# A nanobody against HypA, replacement by replacement

A tyrosine on a helix of the bacterial hydrogenase maturation factor HypA lay where all three binding loops of a nanobody met. Beside it ran a strand offering backbone hydrogen bonds and leucine side chains, with an acidic loop at one end.

The target sequence: MHEMSIVQNLLQLVEMYAEREGAKDVRRIEVVVGVLSGVEPHLLRIAFDTFKEGTVAQNAQLDLVVEKLRLWCNSCNTQVEKEELDMICPLCGSVDTRVVGGDELLLKSIEMEV

The starting nanobody: QVQLQESGGGLVQAGGSLRLSCAASGRLFIFEAMGWYRQAPGKEREFVATIAYFGSTNYADSVKGRFTISRDNAKNTVYLQMNSLKPEDTAVYYCAAEKVKITLNENGPIGYDYWGQGTQVTVSS

Structure prediction before any mutation:
């Protein structure tokens, strides 16, 4: 259900951009999925393949880029990227950190045939 | 990684004109909005103009009628035509761009995600 609503919003956005550009077909859609976005990439793909039928994107390839967690460490005064989904700085072990990336869901690009 | 690069700044006499350009380099992105901000020495950065992907524009009151923003979506480039320049227009001009978020975002232009390095505009008396 969550991924279905996201795909409906995605396809609405794609339709708006395609219409503005006068596109006949959408070939490829690139989406950035942050690890903390609350979105399951495989469910998003299933929902996309279901809902794209009958739209300008019906023949489109959906390319998903998973964005890793990025933290700002106040002890190191630096940004770090990590695989683990915790708030611990991988450089120094501090918990005095904040999220600065990996929490969004973005429409990055659309490849169209005009 | 997206990089925004401004160009077209320089020294110009009062009453003159300049055209600024800002091009996105690197991987191709669709931007919801692109815009221009400026910062004079000792002042906070201030809004100048913004243009949405679909073409709607907004201007600071201080530049209305003198500045025109435009964009070329195919080139990911935004332009600022500055006419009737005044000494108070002297500043570093920054290009800004906003990512397209799939979920709704209520924050508006304050949430610009990318910034250029700036280009100096100096208007002499």
């Amino acid at each position: 259900m969550h991924e279905m609503s996201i795909v409906q919003n995605l396809l609405q956005l794609v339709e708006m951009y395609a219409e503005r550009e006068g596109a006949k077909d959408v070939r490829r859609i690139e989406v950035v999925v942050g690890v903390l976005s609350g979105v399951e990439p495989h469910l998003l793909r299933i929902a996309f393949d279901t809902f794209k039928e009958g739209t300008v994107a019906q023949n489109a390839q959906l390319d998903l880029v998973v964005e890793k967690l990025r933290l700002w460490c106040n002890s190191c005064n630096t940004q770090v990227e990590k695989e683990e989904l915790d708030m611990i700085c991988p450089l120094c072990g501090s918990v005095d950190t904040r999220v600065v990336g990996g929490d969004e869901l973005l429409l990055k690009s659309i490849e169209m045939e005009v | 990684q997206v990089q925004l690069q401004e160009s077209g700044g320089g020294l110009v006499q009062a009453g003159g004109s300049l055209r600024l350009s800002c091009a996105a380099s690197g991987r191709l992105f669709i931007f919801e909005a692109m815009g221009w901000y400026r910062q004079a020495p000792g002042k906070e950065r201030e809004f100048v103009a913004t243009i949405a992907y679909f073409g709607s524009t907004n201007y600071a009151d201080s530049v209305k009628g003198r500045f025109t923003i435009s964009r070329d979506n195919a080139k990911n480039t935004v332009y600022l035509q500055m006419n009737s320049l005044k000494p108070e227009d002297t500043a570093v001009y920054y290009c800004a761009a906003e990512k397209v978020k799939i979920t709704l975002n209520e924050n508006g232009p304050i949430g610009y995600d990318y910034w250029g390095q700036g280009t100096q505009v100096t208007v002499s008396s």

All structures and binding outcomes here were computed, and none was measured. Residues are numbered sequentially along each chain, without an antibody numbering scheme.

At the start, the binder's CDR1 and CDR3 paired with the target's strand, while CDR2 rested on the helix around that tyrosine, Tyr17. Each design was built on the best one so far, the incumbent, and compared with it.

## L28I + K99S

L28I + K99S was predicted to be harmless but no better, so the start remained the incumbent. Binder position 28 only grazed the target with either side chain. In CDR3, Ser99 kept the lysine's contact with target Leu106 but lost its salt bridge to Glu104, suggesting that this bridge contributed little.

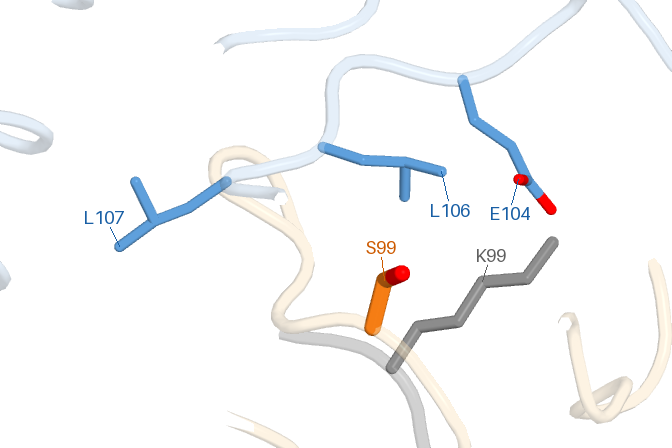
K99S near target Glu104, Leu106 and Leu107, with the old side chain gray, the new one orange and the target's residues blue. These views use one predicted model apiece and draw its polar contacts as dashes; the text follows the consensus of the predictions, so the two can differ.

## F29G + E106Q

Computed binding went down sharply with F29G + E106Q. The binder's Phe29 had rested against target Lys108, while its Glu106 had no steady partner. The variant could not be placed reliably. Glycine may have removed packing and loosened CDR1, though neither replacement was tested alone.

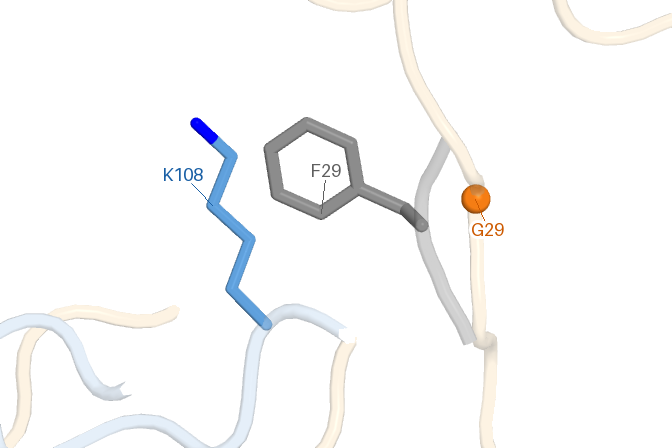
F29G beside target Lys108, overlaid on the incumbent's pose.

## I102V + D113N

I102V + D113N was predicted to be very harmful, and no dependable pose emerged. The binder's Ile102 had nestled among target Leu10, Val31 and Leu105 through Leu107, a hydrophobic pocket that the shorter valine might fill poorly. Removing the charge of binder Asp113 near target Glu104 looked chemically sensible, but its own effect was hidden.

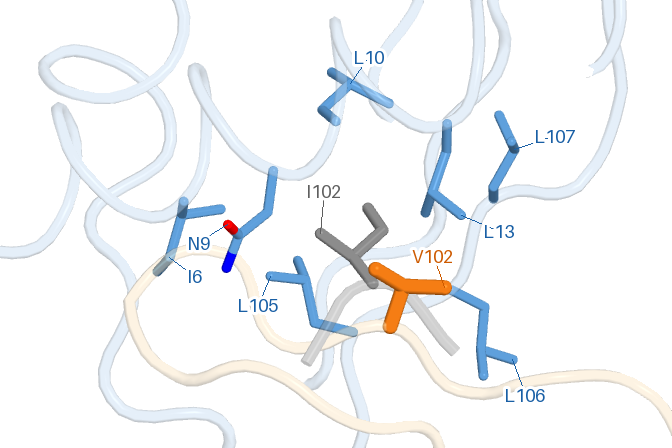
I102V among target Leu10, Leu105 and Leu107, overlaid on the incumbent's pose.

## F29I + V100T

With F29I + V100T, computed binding fell steeply and the pose became uncertain. The binder's Val100 had touched target Tyr17 and Leu107, so threonine would bring a hydroxyl into largely nonpolar surroundings. Swapping the binder's Phe29 ring for branched isoleucine beside target Lys108 may also have mattered.

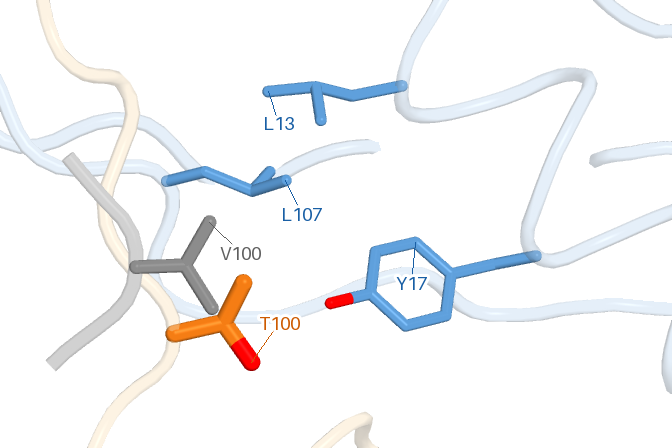
V100T with target Leu13, Tyr17 and Leu107.

## K99R + G108K

K99R + G108K sent computed binding far up, and this design became the incumbent. Binder Arg99 traded the lysine's salt bridge with target Glu104 for one with Glu67, despite the target's positive Arg70 nearby. The binder's new Lys108, where glycine had made no lasting contact, bridged to target Asp103 and Glu104. Binder Leu28 also gained a backbone hydrogen bond to target Ile110. Better charge matching plausibly explained the gain, with credit belonging to the pair.

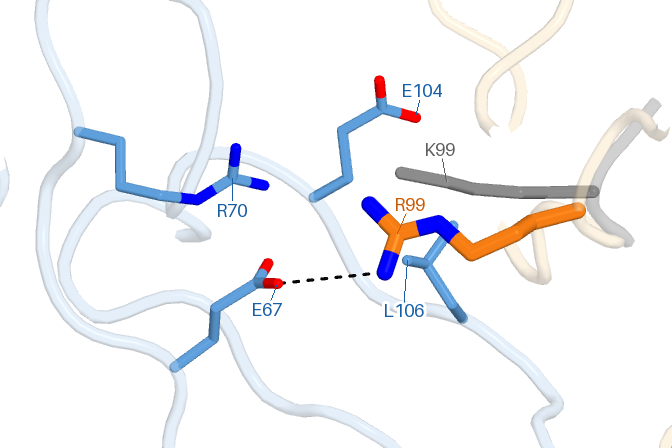
K99R with target Glu67, Arg70, Glu104 and Leu106.

## F29D + K101L

F29D + K101L was predicted to be severely harmful, leaving no trustworthy pose. Leucine could not keep the salt bridge from binder Lys101 to target Glu104. Aspartate at binder position 29 offered target Lys108 an opposite charge, but took away the ring that had lain against it.

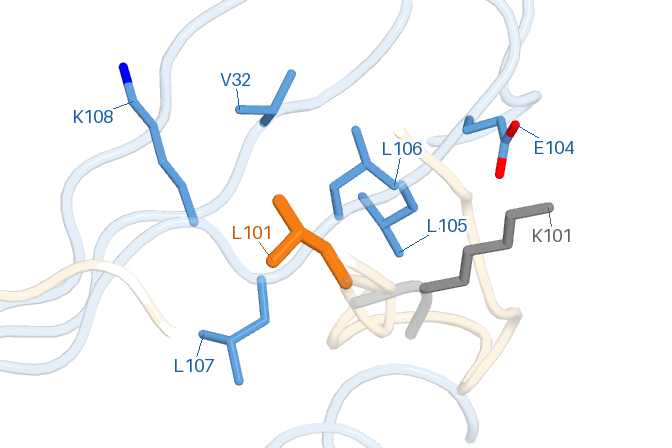
K101L near target Glu104 and Leu106, overlaid on the incumbent's pose.

## F29L + Y53F

Computed binding held steady under F29L + Y53F, and the incumbent stayed. Binder Leu29 still leaned on target Lys108. In CDR2, Phe53 lost the tyrosine's hydrogen bond to target Glu21 but lay against Tyr17, Arg20 and Glu21. Apparently the binder needed neither an aromatic ring at 29 nor a hydroxyl at 53.

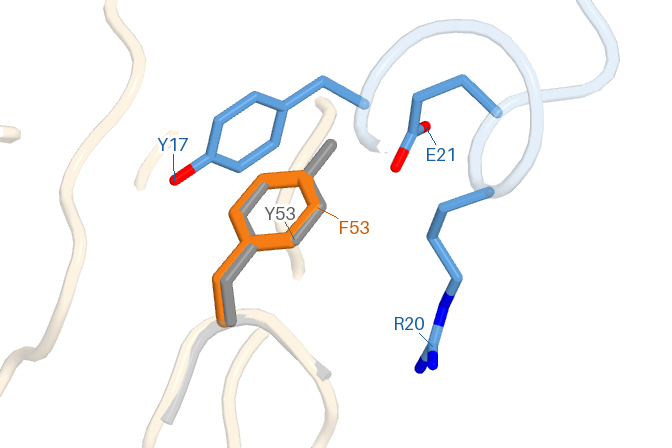
Y53F with target Tyr17, Arg20 and Glu21.

## Y53N + I102F

Y53N + I102F was predicted to be harmful. Binder Asn53 formed hydrogen bonds to target Tyr17 and Arg20 in place of the one to Glu21, and binder Phe102 stayed in the pocket, also reaching target Ile6. Hydrogen bonds from binder Glu32 to target Tyr17 and from binder Phe54 to target Arg20 disappeared. The new contacts perhaps came with a poorer fit.

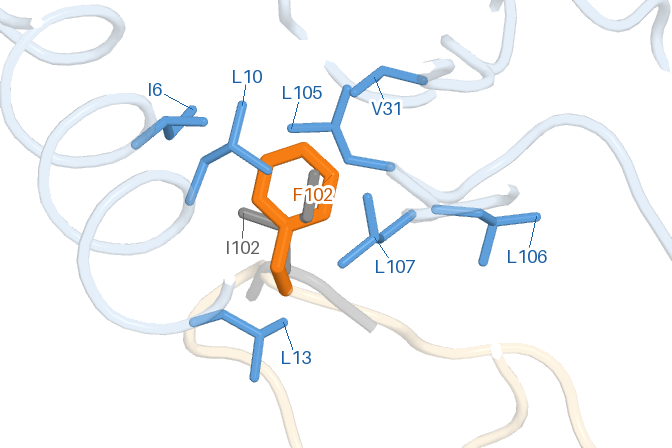
I102F among target Ile6, Leu10, Val31 and Leu107.

## I102P + T103D

Computed binding dropped heavily for I102P + T103D, which had no reliable pose. Proline lacks a backbone amide hydrogen, so it probably disrupted the pairing between binder residue 102 and target Leu105. Aspartate added a charge where binder Thr103 had only brushed target Ile6, Asn9 and Leu105.

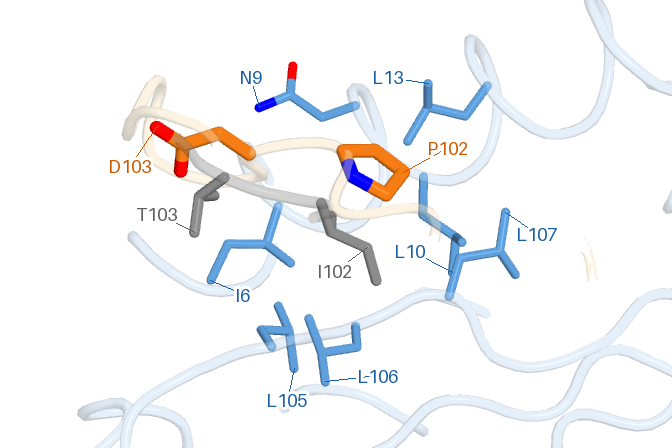
I102P + T103D near target Ile6, Asn9 and Leu105, overlaid on the incumbent's pose.

## R99L + K101S

R99L + K101S lowered computed binding. Binder Leu99 touched target Leu106 and Lys108 but could not bridge to Glu67, and binder Ser101 hardly reached target Glu104. The binder's own Lys108 also lost its bridge to target Asp103. CDR3 seemed to need positive charge here, though serine had earlier been tolerated at 99.

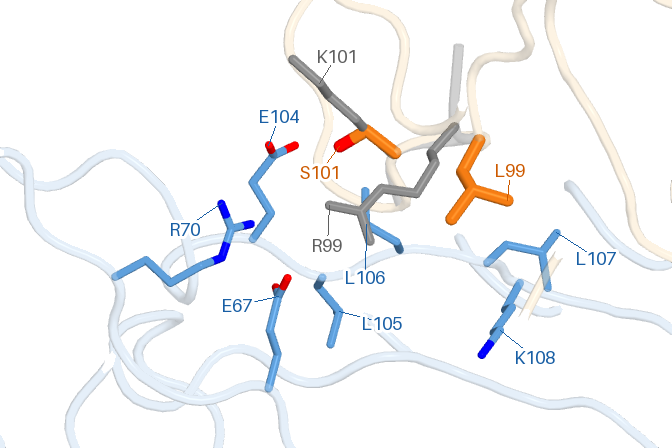
R99L + K101S with target Glu67, Glu104 and Leu106.

## F29S + I102V

The prediction for F29S + I102V was strongly harmful, with no settled pose. Both replacements shrank binder side chains that had supplied packing, against target Lys108 and in the pocket respectively. Val102 had now appeared in two poor designs, which made it suspect without isolating it.

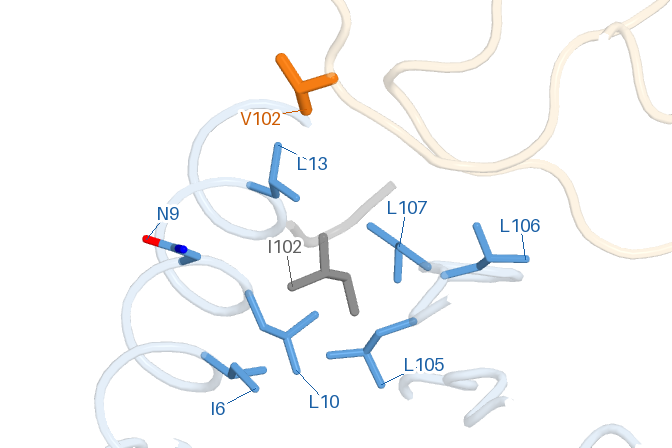
I102V near target Leu10, Leu13 and Leu107, overlaid on the incumbent's pose.

## V100L + K101H

Computed binding went far down with V100L + K101H. Binder Leu100 paired its backbone with target Lys108, whereas valine had paired with Leu107, and binder His101 made a hydrogen bond to target Glu104 in place of a salt bridge. Links from binder Leu28 to target Ile110 and binder Arg99 to target Glu67 vanished, suggesting a disturbed alignment along the strand.

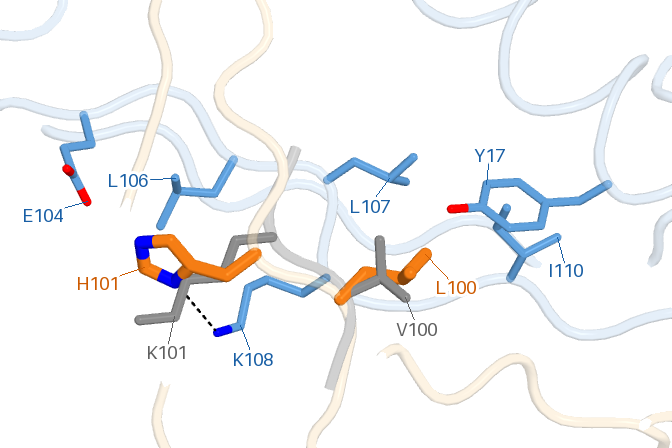
V100L + K101H with target Tyr17, Glu104, Leu107 and Lys108, the old binder overlaid on the new pose.

## E32S + A52T

E32S + A52T was predicted to be helpful, and both replacements joined the incumbent. In CDR1, Ser32 gave up the glutamate's hydrogen bond to target Tyr17, while CDR2 position 52 had no stable target contact before or after. Binder Tyr53 gained packing against target Glu21, and framework Asn73 gained a hydrogen bond to it. The replaced residues' own contacts did not explain the gain, which may have been indirect.

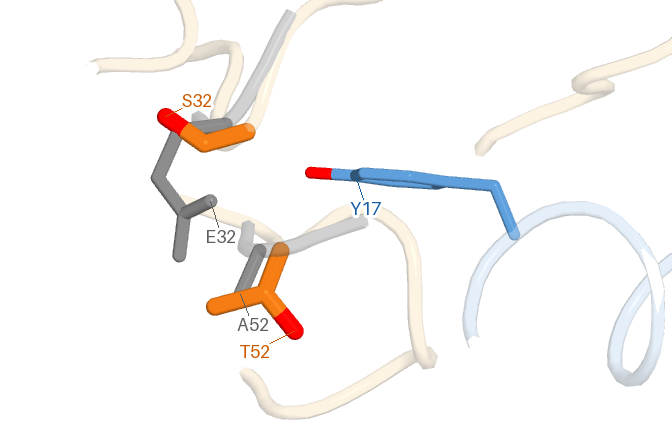
E32S + A52T with target Tyr17.

## Y53V + V100I

Y53V + V100I brought a large fall in computed binding. Binder Val53 kept only target Tyr17, losing Arg20 and Glu21. Binder Ile100 retained the backbone bond to target Leu107 but lost contact with Leu13. The pose shifted and CDR1 lost its backbone bonds to the target strand, so the damage apparently spread beyond the replaced sites.

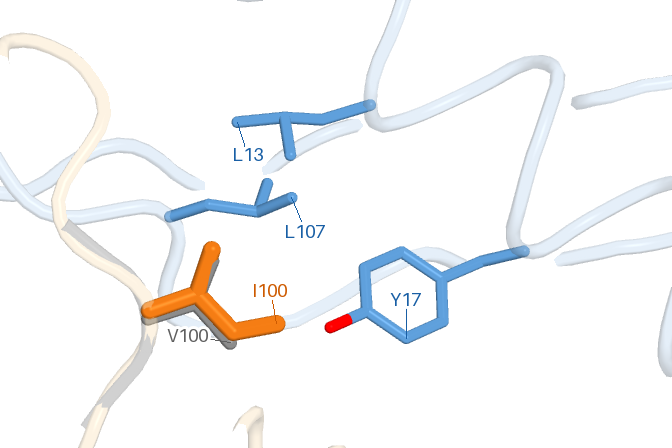
V100I with target Leu13, Tyr17 and Leu107.

## G55Q + I102M

G55Q + I102M was predicted to be harmful. Binder position 55 merely skimmed target Arg20 either way. Binder Met102 kept the pocket contacts except target Asn9, and binder Phe54 lost its hydrogen bond to target Arg20. Flexible methionine may have fitted less snugly, but these small differences left the cause unclear.

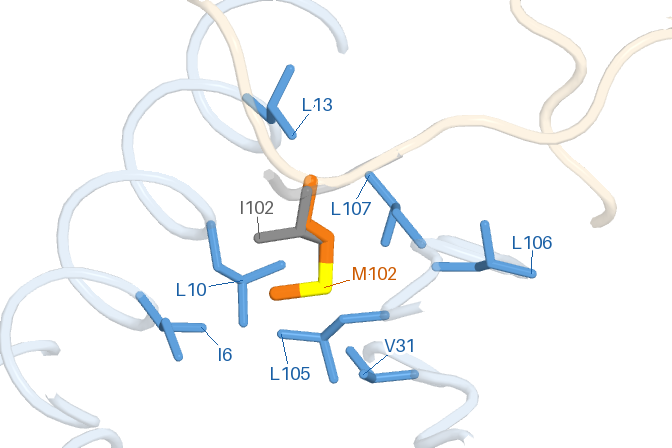
I102M among target Leu10, Val31, Leu105 and Leu107.

## Y53M + F54I

Computed binding went down greatly with Y53M + F54I. The binder's two rings had covered target Met16, Tyr17, Arg20 and Glu21, whereas methionine reached only Tyr17 and isoleucine scarcely met Arg20. CDR1 lost strand contacts too. Hydrophobicity alone seemed insufficient on this helix.

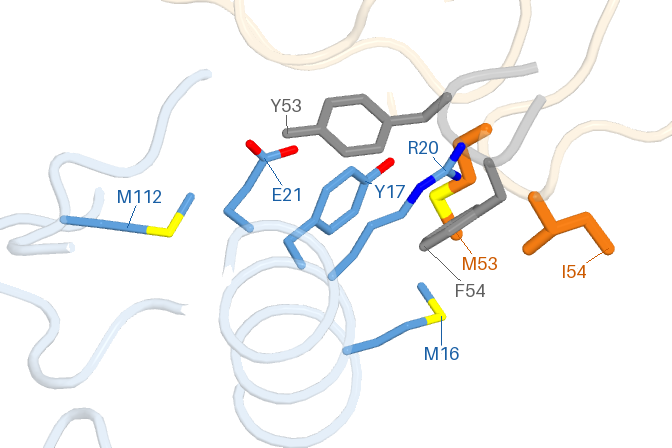
Y53M + F54I with target Met16, Tyr17, Arg20 and Glu21.

## What HypA wants from a binder

The best design carried E32S + A52T + K99R + G108K and was predicted to bind far better than the start.

Its sequence: QVQLQESGGGLVQAGGSLRLSCAASGRLFIFSAMGWYRQAPGKEREFVATITYFGSTNYADSVKGRFTISRDNAKNTVYLQMNSLKPEDTAVYYCAAERVKITLNENKPIGYDYWGQGTQVTVSS

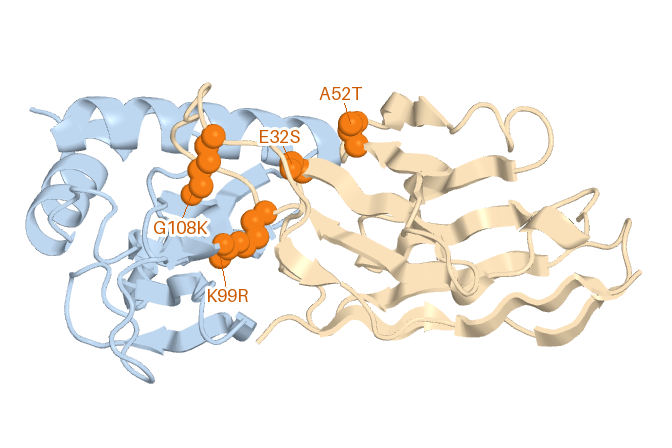
The final complex, with the target pale blue, the binder pale orange and side chains that differ from the start as orange spheres.

Along the target's strand, the predictions favored backbone pairing through binder residues 28, 30, 100 and 102. They preferred valine at 100 and isoleucine at 102, in the hydrophobic pocket. Every design altering either fared worse, though always alongside another replacement. Binder position 29 accepted phenylalanine or leucine against target Lys108.

Facing the target's Glu67, Asp103 and Glu104, the predictions favored a positive CDR3 with Arg99, Lys101 and Lys108. On the helix around target Tyr17, they favored aromatic rings at binder positions 53 and 54, with the binder's Ser32 and Thr52 nearby as a pair. They argued against removing those rings, stripping positive charge from CDR3, or putting proline where the backbone pairs with the target.